Scientist: How does a binder grip a helical surface where greasy leucine, isoleucine and phenylalanine side chains lie among positively charged lysines and arginine? That is the problem at this site on hyaluronan synthase from Edwardsiella.

The target sequence is: MIANPILSIIIAVHNSADYILTCLQSLEQALEKNCHPACVEAIIVNDGSSDNSLEIINHFPAKNFTKKVFSVDFHNVGKVRKFAFTHCTGDYITILDSDDAFKNNSLAWVISKLKSCHCDLLITPLEEVRGKLQLQKIVITDKEKILDKNSAKNLFLDHKMIDGHISGKFIKHSLLNLDMFPDLTCYEDMVTVAYAIHNANKIVYSNTICYQLRKRENSLSDDKKGEKSLLMFDAMDKIEYFFLERPIQQHLFDALIVKAISDLISRKRIAILPPHIKNRLRKINLIKYLLCPQVRFSRKKMYLSLKTRSRAW

The starting minibinder, 65 residues long, is: MERIYREMREFFEEIEREYGFDLSGFYEFLKELFKEFPEEFVEEFLEEIKRYFREEMRRRRRRRR

Backbone model:
Amino acid sequence: MIANPILSIIIAVHNSADYILTCLQSLEQALEKNCHPACVEAIIVNDGSSDNSLEIINHFPAKNFTKKVFSVDFHNVGKVRKFAFTHCTGDYITILDSDDAFKNNSLAWVISKLKSCHCDLLITPLEEVRGKLQLQKIVITDKEKILDKNSAKNLFLDHKMIDGHISGKFIKHSLLNLDMFPDLTCYEDMVTVAYAIHNANKIVYSNTICYQLRKRENSLSDDKKGEKSLLMFDAMDKIEYFFLERPIQQHLFDALIVKAISDLISRKRIAILPPHIKNRLRKINLIKYLLCPQVRFSRKKMYLSLKTRSRAW
Amino acid sequence: MERIYREMREFFEEIEREYGFDLSGFYEFLKELFKEFPEEFVEEFLEEIKRYFREEMRRRRRRRR
């Protein structure tokens, strides 16, 4: 296994010429200290780009990692990530979005952490960046927790400390298979993360931030038709199938449904609410939901507000 | 609204007497939660809560026999 990488990084690329150089530079600089280039592979998949993305990728002089470049024409990030997964040979898998960046020296720290902790899943928070992305140095903290599966499921369903992004998470390859990569154009990674949590035996959460997530102004306007909300419901249907093993998890899942419906209302698109989601709202046990201490007070208020409004639907 | 909260407190006091639970914290929690809702909806919420507790009381009586 001497030639086996420790980490495979999936990079999906579509018309990313403005961002991809910084993205690849960040990966190079994330590994700069004491990294053997064979330890990390980047699986870079160009999905039908019409700009200079592929040219930039091909000419990038990777010194600290192995660059593996593929071209496809799926026009679907879920299909791209599924394809990239078939080419991963590393012990662990993560994602680097083409418009995002790793912090300097972050992956050197991650590799050391993975070797020492022997975890199935390492979770780190994301740092949101608005405006021009400047590569920041990692700030290592000693604050980490070993999470049992139920605690991790509760935190994931609460959707605050553990989010649905694969980015910033380092997932043991053996936890995943192709069926865990759905063909969704949005929220596909949320389903994959849910599988990783469900299958993991040892989960470590660290407060060390490794990943800079670029926030673009246009992302808020992209869901004016409610299409992302429908994909959220689809992702939730897939997660419900295997993920909810405890009553508390059902209540937290119900709180996510409540939030997703509320988002649809705020976009003035309640008319597209799937009937089976409306039925789930009606089936929520009011008392058990209100009594669940893990459901945030704001989500309890939100549920009651929906209950009064749903008479008109 | 004072009538509805009084009615809710009286119902919980009945449950406390019969089963020995302390529901005072839950009562205060519900008051805070219902604060922003119109009276007719709070009445509906209360009726649903009463129905739940009556069914639980019925279930407990069957187990005792």
């Amino acid at each position: 296994m001497i030639a086996n990488p420790i980490l495979s990084i999936i990079i999906a690329v579509h018309n990313s010429a403005d961002y991809i150089l910084t993205c690849l530079q960040s990966l190079e600089q994330a590994l700069e200290k004491n990294c053997h280039p064979a330890c990390v592979e980047a699986i870079i998949v160009n999905d039908g780009s019409s700009d200079n993305s592929l040219e930039i990728i091909n000419h990038f002089p990777a010194k600290n990692f192995t660059k593996k470049v593929f071209s496809v024409d799926f026009h679907n990030v879920g299909k791209v990530r599924k394809f990239a997964f078939t080419h991963c040979t590393g012990d662990y898998i993560t994602i680097l979005d083409s418009d995002d960046a790793f912090k300097n020296n972050s992956l050197a720290w991650v590799i050391s952490k993975l070797k020492s902790c022997h975890c199935d899943l390492l979770i780190t928070p994301l740092e949101e960046v608005r405006g021009k992305l400047q590569l920041q140095k990692i700030v290592i903290t000693d604050k980490e927790k070993i999470l049992d599966k139920n605690s991790a499921k509760n935190l994931f369903l609460d959707h605050k400390m553990i989010d649905g992004h694969i980015s910033g998470k380092f997932i043991k390859h053996s936890l995943l298979n192709l069926d865990m990569f759905p063909d969704l154009t949005c929220y596909e990674d949320m389903v994959t993360v849910a599988y990783a949590i469900h299958n993991a035996n040892k989960i470590v959460y660290s407060n060390t931030i490794c990943y800079q997530l670029r926030k673009r102004e246009n992302s808020l306007s992209d869901d004016k038709k409610g299409e992302k909300s429908l994909l959220m419901f689809d992702a939730m249907d897939k997660i419900e199938y295997f993920f909810l093993e405890r009553p508390i998890q059902q209540h937290l899942f119900d709180a996510l449904i409540v939030k997703a419906i509320s988002d649809l209302i705020s976009r003035k698109r309640i008319a597209i609410l799937p009937p089976h989601i409306k039925n789930r709202l009606r089936k929520i046990n009011l008392i058990k939901y209100l009594l669940c201490p893990q459901v945030r007070f704001s989500r309890k208020k939100m549920y009651l507000s929906l209950k009064t409004r749903s008479r008109a639907w | 609204m004072e009538r509805i909260y009084r009615e809710m407190r009286e119902f919980f006091e009945e449950i406390e007497r019969e089963y020995g639970f302390d529901l005072s914290g839950f009562y205060e929690f519900l008051k805070e939660l219902f604060k922003e809702f119109p009276e007719e909806f709070v009445e509906e919420f209360l009726e649903e809560i009463k129905r739940y507790f009556r069914e639980e009381m019925r279930r407990r009586r069957r187990r005792r026999r």

Colleague: It begins with hydrophobic side chains from its second and third helices against that surface, and glutamates paired with nearby charges. All structures and outcomes here are computed, not measured.

Scientist: What happens with Glu32 to Asn and Leu33 to Lys, in the binder's second helix?

Colleague: The design ranks far worse, with no reliable placement on the target. Glu32 only grazes target Phe297, but Leu33 nestles among the target's Leu290, Phe297, Lys300, Lys301 and Leu304. Burying a positive charge beside those lysines is the likely problem, though the edits aren't separated.

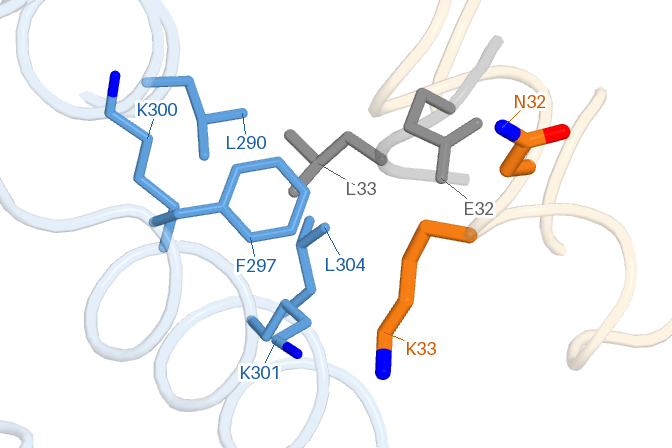
Leu33 to Lys and Glu32 to Asn, with old side chains gray, new ones orange, and target Leu290, Phe297, Lys300, Lys301 and Leu304 blue. In every panel, a dashed line is a polar contact in that particular model; a bond that most other predictions lack is treated as absent in the text.

Scientist: And Phe26 to Leu, Glu32 to Val and Leu33 to Tyr?

Colleague: This is predicted to weaken binding greatly, again leaving no trustworthy complex. Tyrosine may be too bulky or polar for Leu33's niche, but replacing Phe26, which rests on target Leu291, or Glu32 could also contribute.

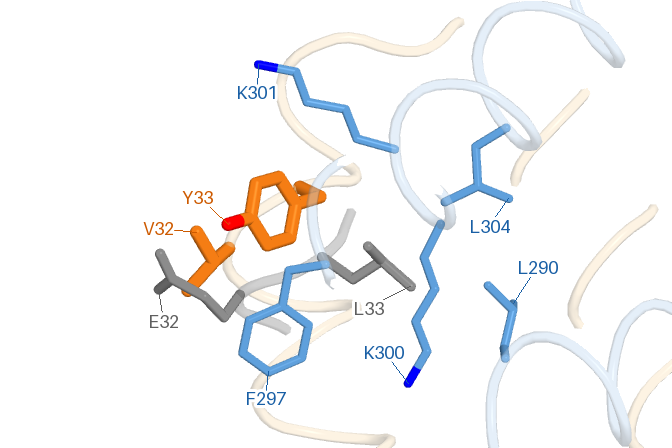
Leu33 to Tyr and Glu32 to Val, with target Leu290, Phe297 and Leu304.

Scientist: What about Phe29 to Trp, with Phe45 to Ile and Ile49 to Ala in the third helix?

Colleague: The ranking hardly moves, so the starting design stays. Trp29 keeps the contacts with target Phe297 and Lys300. Residue 45 shifts from target Leu304 and Lys307 to Leu286, which residue 49 gives up while retaining Ile287. The interface seems able to absorb this rearrangement.

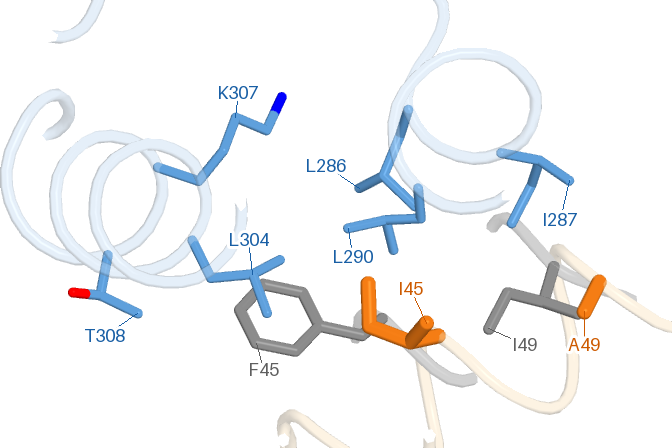
Phe45 to Ile and Ile49 to Ala, with target Leu286, Ile287, Leu304 and Lys307.

Scientist: How about Met8 to Leu in the first helix and Leu46 to Val in the third?

Colleague: The modelled interface improves, and this becomes the working design. Neither position touches the target consistently, before or after. Binder Phe45 does gain contact with target Thr308, so the effect may come indirectly from how the binder's helices settle together.

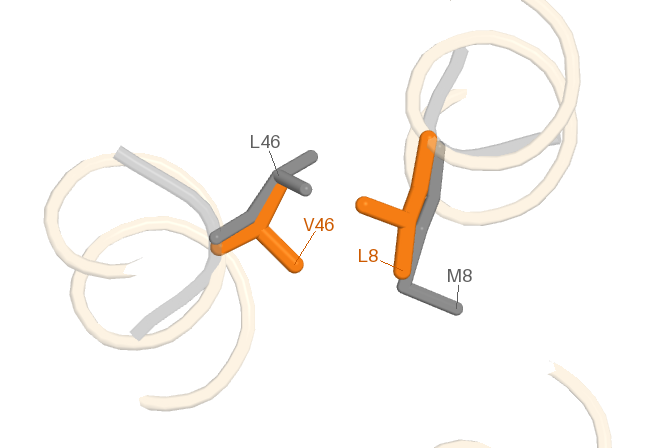
Met8 to Leu and Leu46 to Val, with no target residue close enough to draw.

Scientist: And Phe45 to Leu, alone?

Colleague: It ranks worse, so Phe45 stays. Leucine keeps target Leu304 but trades Thr308 for Leu286, and binder Glu48 loses its salt bridge to target Lys307. The ring may fill this space better, although the earlier design containing Ile45 suggests that its value depends on its neighbours.

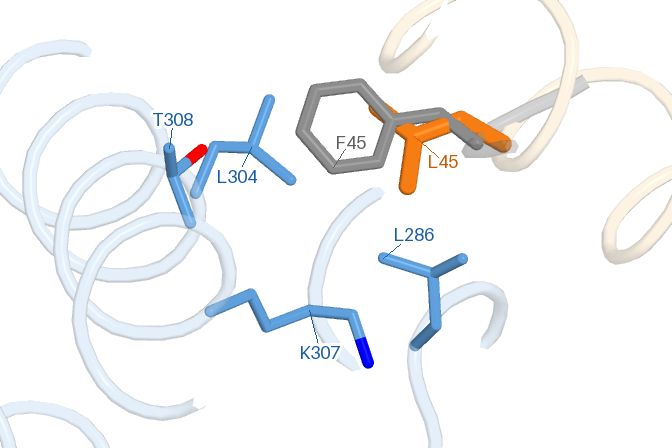
Phe45 to Leu, with target Leu286, Leu304, Lys307 and Thr308.

Scientist: What does Leu30 to Phe do in the second helix?

Colleague: It is predicted to strengthen binding and joins the working design. The leucine scarcely reaches target Leu290, whereas the ring lies against Leu291, and binder Phe29 now meets Leu290. Binder Lys35 also gains a backbone hydrogen bond to target Lys301. These gains apparently outweigh the loss of the salt bridges from binder Glu36 and Glu48.

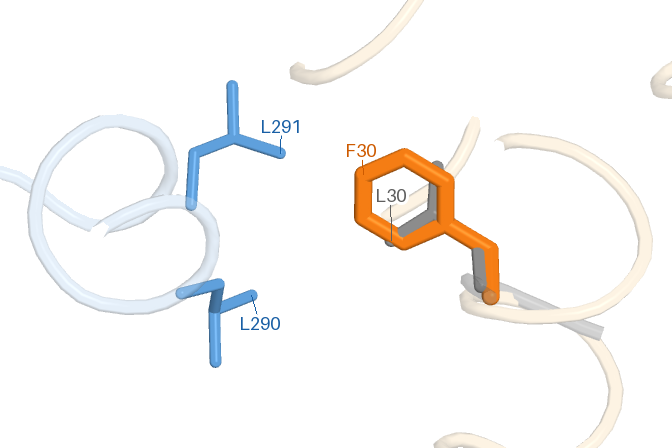
Leu30 to Phe, with target Leu290 and Leu291.

Scientist: And Phe26 to Lys, one helical turn away?

Colleague: The calculation favors it, and it is carried forward. Lysine still leans on target Leu291, presumably through its hydrocarbon stem, and binder Phe30 adds contact with target Leu290. A partly exposed position could suit a side chain that packs while leaving its charged tip in water.

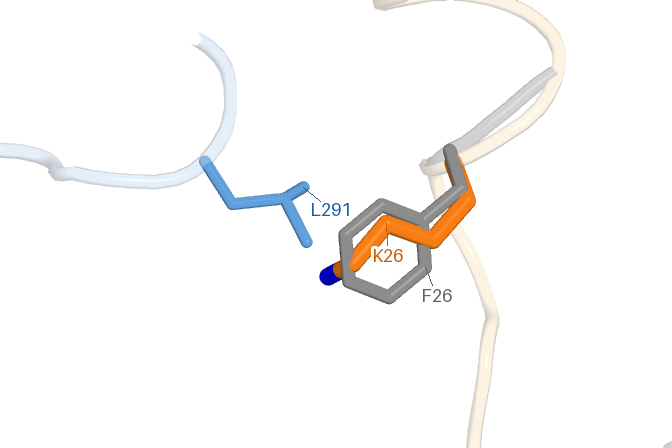
Phe26 to Lys, with target Leu291.

Scientist: What about Glu44 to Trp, in the third helix?

Colleague: The modelled interface deteriorates, so the edit is dropped. Glu44 forms a salt bridge with target Arg311, while tryptophan turns to Leu286 instead. Binder Phe41 also loses Arg311. Here the charge pair seems worth more than added hydrophobic surface.

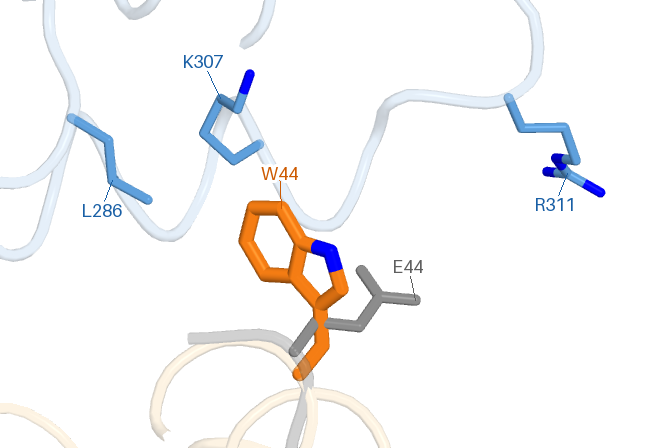
Glu44 to Trp, with target Leu286, Lys307 and Arg311.

Scientist: How do Lys26 to Gln, Glu48 to Lys and Ile49 to Met fare?

Colleague: They rank far worse, with no dependable binding arrangement. In the working design, Lys26 contacts target Leu291, while Ile49 meets target Ile287 and Glu48 just brushes it. Reversing a charge near a lysine-rich surface could cause repulsion, but no single edit can be blamed.

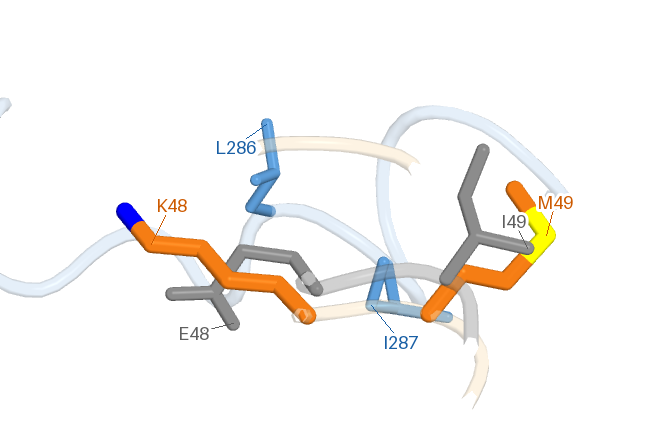
Ile49 to Met and Glu48 to Lys, with target Leu286 and Ile287.

Scientist: And Glu32 to Gln, with Phe37 to Asn in the loop and Phe41 to Tyr just beyond it?

Colleague: Predicted binding is essentially unchanged, and none is kept. Tyr41 preserves the ring's contacts with target Thr308 and Arg311. Gln32 loosens from target Phe297, and Asn37 only skims the target's Leu304, Ser305 and Thr308, which Phe37 covers. New packing by binder Phe45 and Glu48 may compensate.

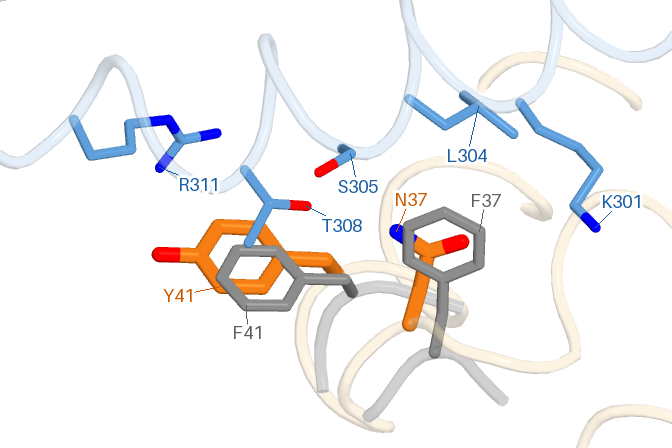
Phe37 to Asn and Phe41 to Tyr, with target Leu304, Ser305, Thr308 and Arg311.

Scientist: What about Glu40 to Gln and Tyr52 to Trp, both in the third helix?

Colleague: The design ranks about level, so the working design stands. Residue 40 has no lasting target contact either way. Trp52 keeps target Ile287 and Lys288 and also reaches Leu291, but that extra reach brings no evident benefit.

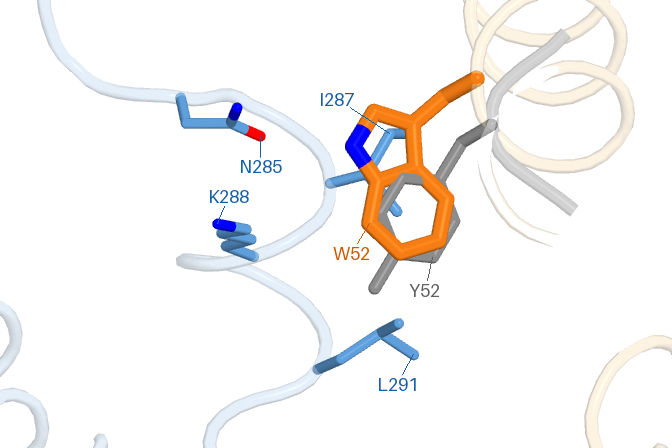
Tyr52 to Trp, with target Asn285, Ile287, Lys288 and Leu291.

Scientist: And Glu32 to Gln by itself?

Colleague: The calculation is indifferent, and Glu32 remains. Both side chains lie against target Phe297, which suggests that this contact doesn't need the negative charge.

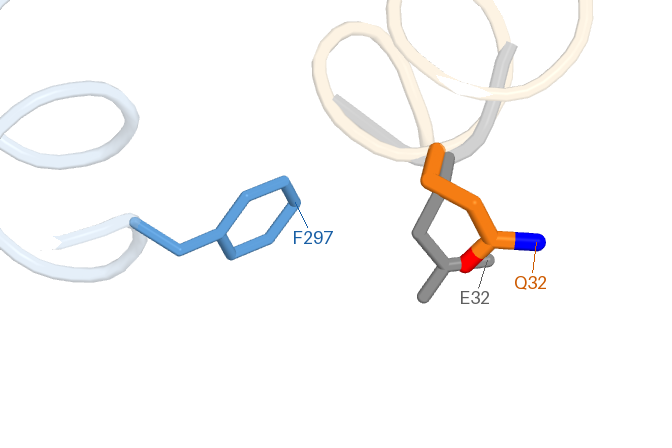
Glu32 to Gln, with target Phe297.

Scientist: What follows from Phe30 to Val, Glu32 to Tyr and Glu44 to Gln?

Colleague: They are strongly disfavored, and the binder's placement becomes uncertain. Valine removes the ring covering target Leu290 and Leu291, tyrosine adds bulk beside target Phe297, and glutamine cannot form the salt bridge to target Arg311. Any of these could contribute.

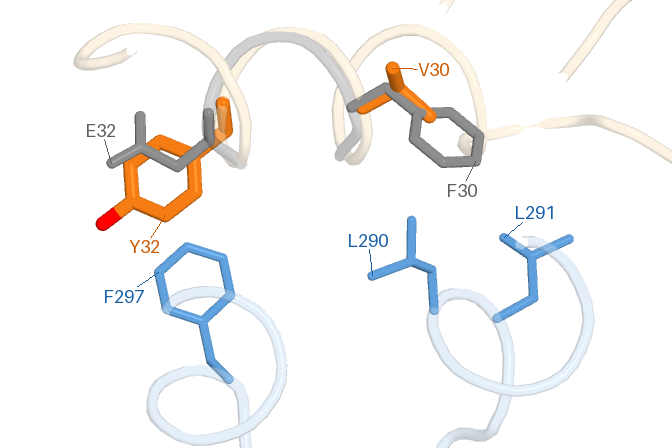
Glu32 to Tyr and Phe30 to Val, with target Leu290, Leu291 and Phe297.

Scientist: How about Phe34 to Tyr, Lys35 to Phe and Phe53 to Trp, spanning the second helix, loop and third helix?

Colleague: Predicted binding weakens sharply, and no convincing complex emerges. Beforehand, Phe34 sits against target Leu304, Lys35 makes its backbone hydrogen bond to target Lys301, and Phe53 meets target Leu291. Larger side chains might crowd these contacts, but the cause is unresolved.

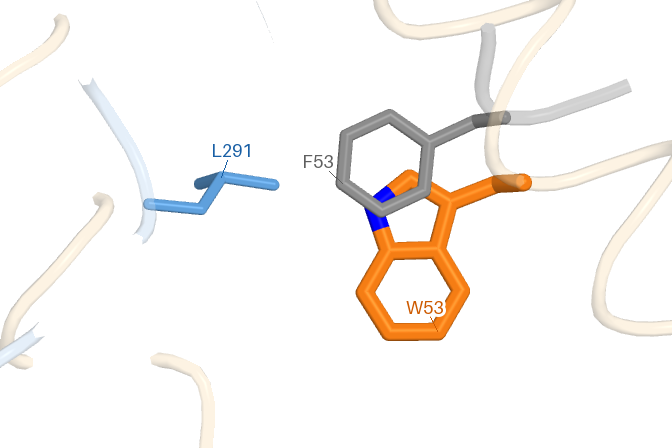
Phe53 to Trp, with target Leu291.

Scientist: And Phe29 to Thr, in the second helix?

Colleague: That ranks worse and is set aside. The ring spans target Leu290, Phe297 and Lys300, whereas threonine hardly reaches Phe297. The backbone hydrogen bonds from binder Leu33 and Lys35 to target Lys301 disappear, although Glu36 regains its salt bridge there. A small side chain probably leaves this patch underfilled.

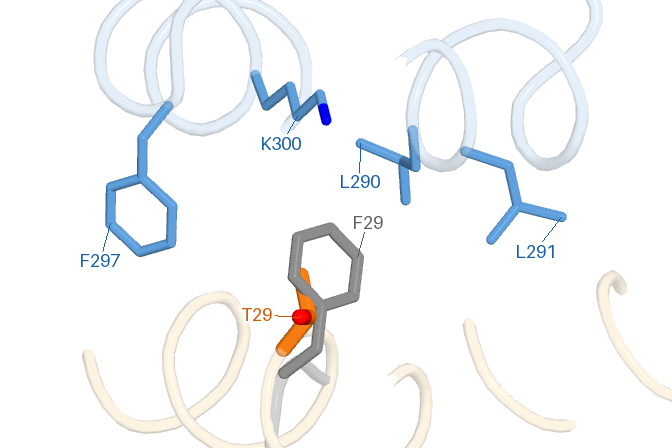
Phe29 to Thr, with target Leu290, Leu291, Phe297 and Lys300.

Scientist: What about Phe29 to Tyr, Glu36 to Asp and Ile49 to Thr?

Colleague: The modelled interface improves, and all three enter the working design. Tyr29 stays against target Leu290 and Phe297 while hydrogen bonding to Lys300 and the backbone of Leu290. Loop residue 36 has no persistent contact in either form. Thr49 eases away from target Ile287, which binder Phe30 now reaches. The tyrosine hydroxyl is a plausible explanation, but its effect isn't isolated.

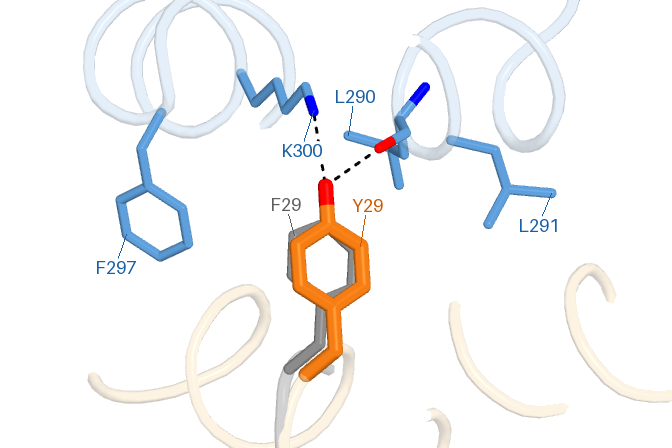
Phe29 to Tyr, with target Leu290, Leu291, Phe297 and Lys300.

Scientist: And Glu48 to Asp, in the third helix?

Colleague: It ranks far worse, with no reliable bound structure. Glu48 only grazes target Leu286 and Ile287, so the contacts don't explain this. Aspartate keeps the charge but is shorter and less suited to helices, which might matter.

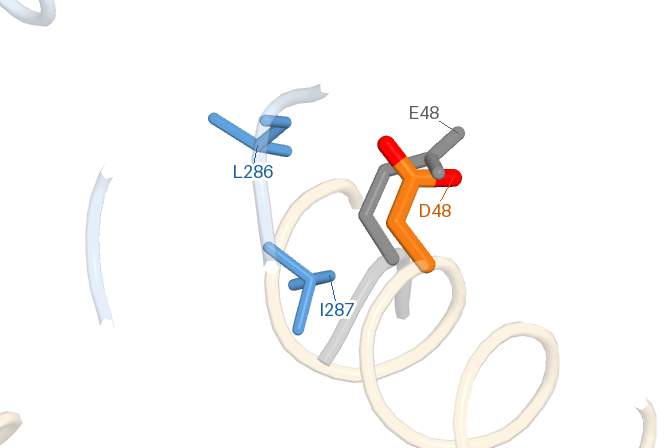
Glu48 to Asp, with target Leu286 and Ile287.

Scientist: Which design comes out best overall?

Colleague: The one carrying Met8 to Leu, Phe26 to Lys, Phe29 to Tyr, Leu30 to Phe, Glu36 to Asp, Leu46 to Val and Ile49 to Thr. It ranks far better than the start, and its interface is predicted with confidence.

Its sequence is: MERIYRELREFFEEIEREYGFDLSGKYEYFKELFKDFPEEFVEEFVEETKRYFREEMRRRRRRRR

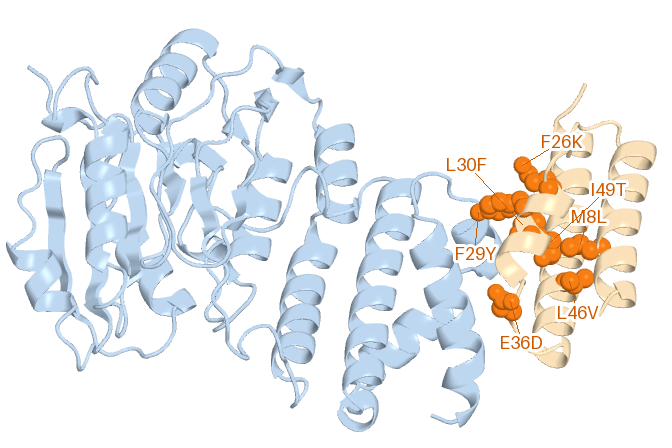
The whole final complex, with the target pale blue, the binder pale orange and side chains that differ from the start as orange spheres.

Scientist: So what does this target want from a binder?

Colleague: The predictions favor a second helix that covers the target's hydrophobic patch from Ile287 to Phe297. That means phenylalanine at binder position 30, leucine at 33 and an aromatic ring at 29, where tyrosine can add hydrogen bonds. Lysine is preferred to phenylalanine at 26. On the third helix, they favor Phe45 against target Leu304, Glu44 paired with target Arg311, and glutamate at 48 despite its slight contact. Binder Phe34, Phe37, Phe41, Tyr52 and Phe53 complete the aromatic face, with some latitude at 37, 41 and 52.

The single edits to avoid are threonine at 29, tryptophan at 44, leucine at 45 and especially aspartate at 48. Lysine or tyrosine at 33, valine at 30, lysine at 48 and added bulk at 34, 35 and 53 also look risky in the calculations, though that evidence comes only from combined edits.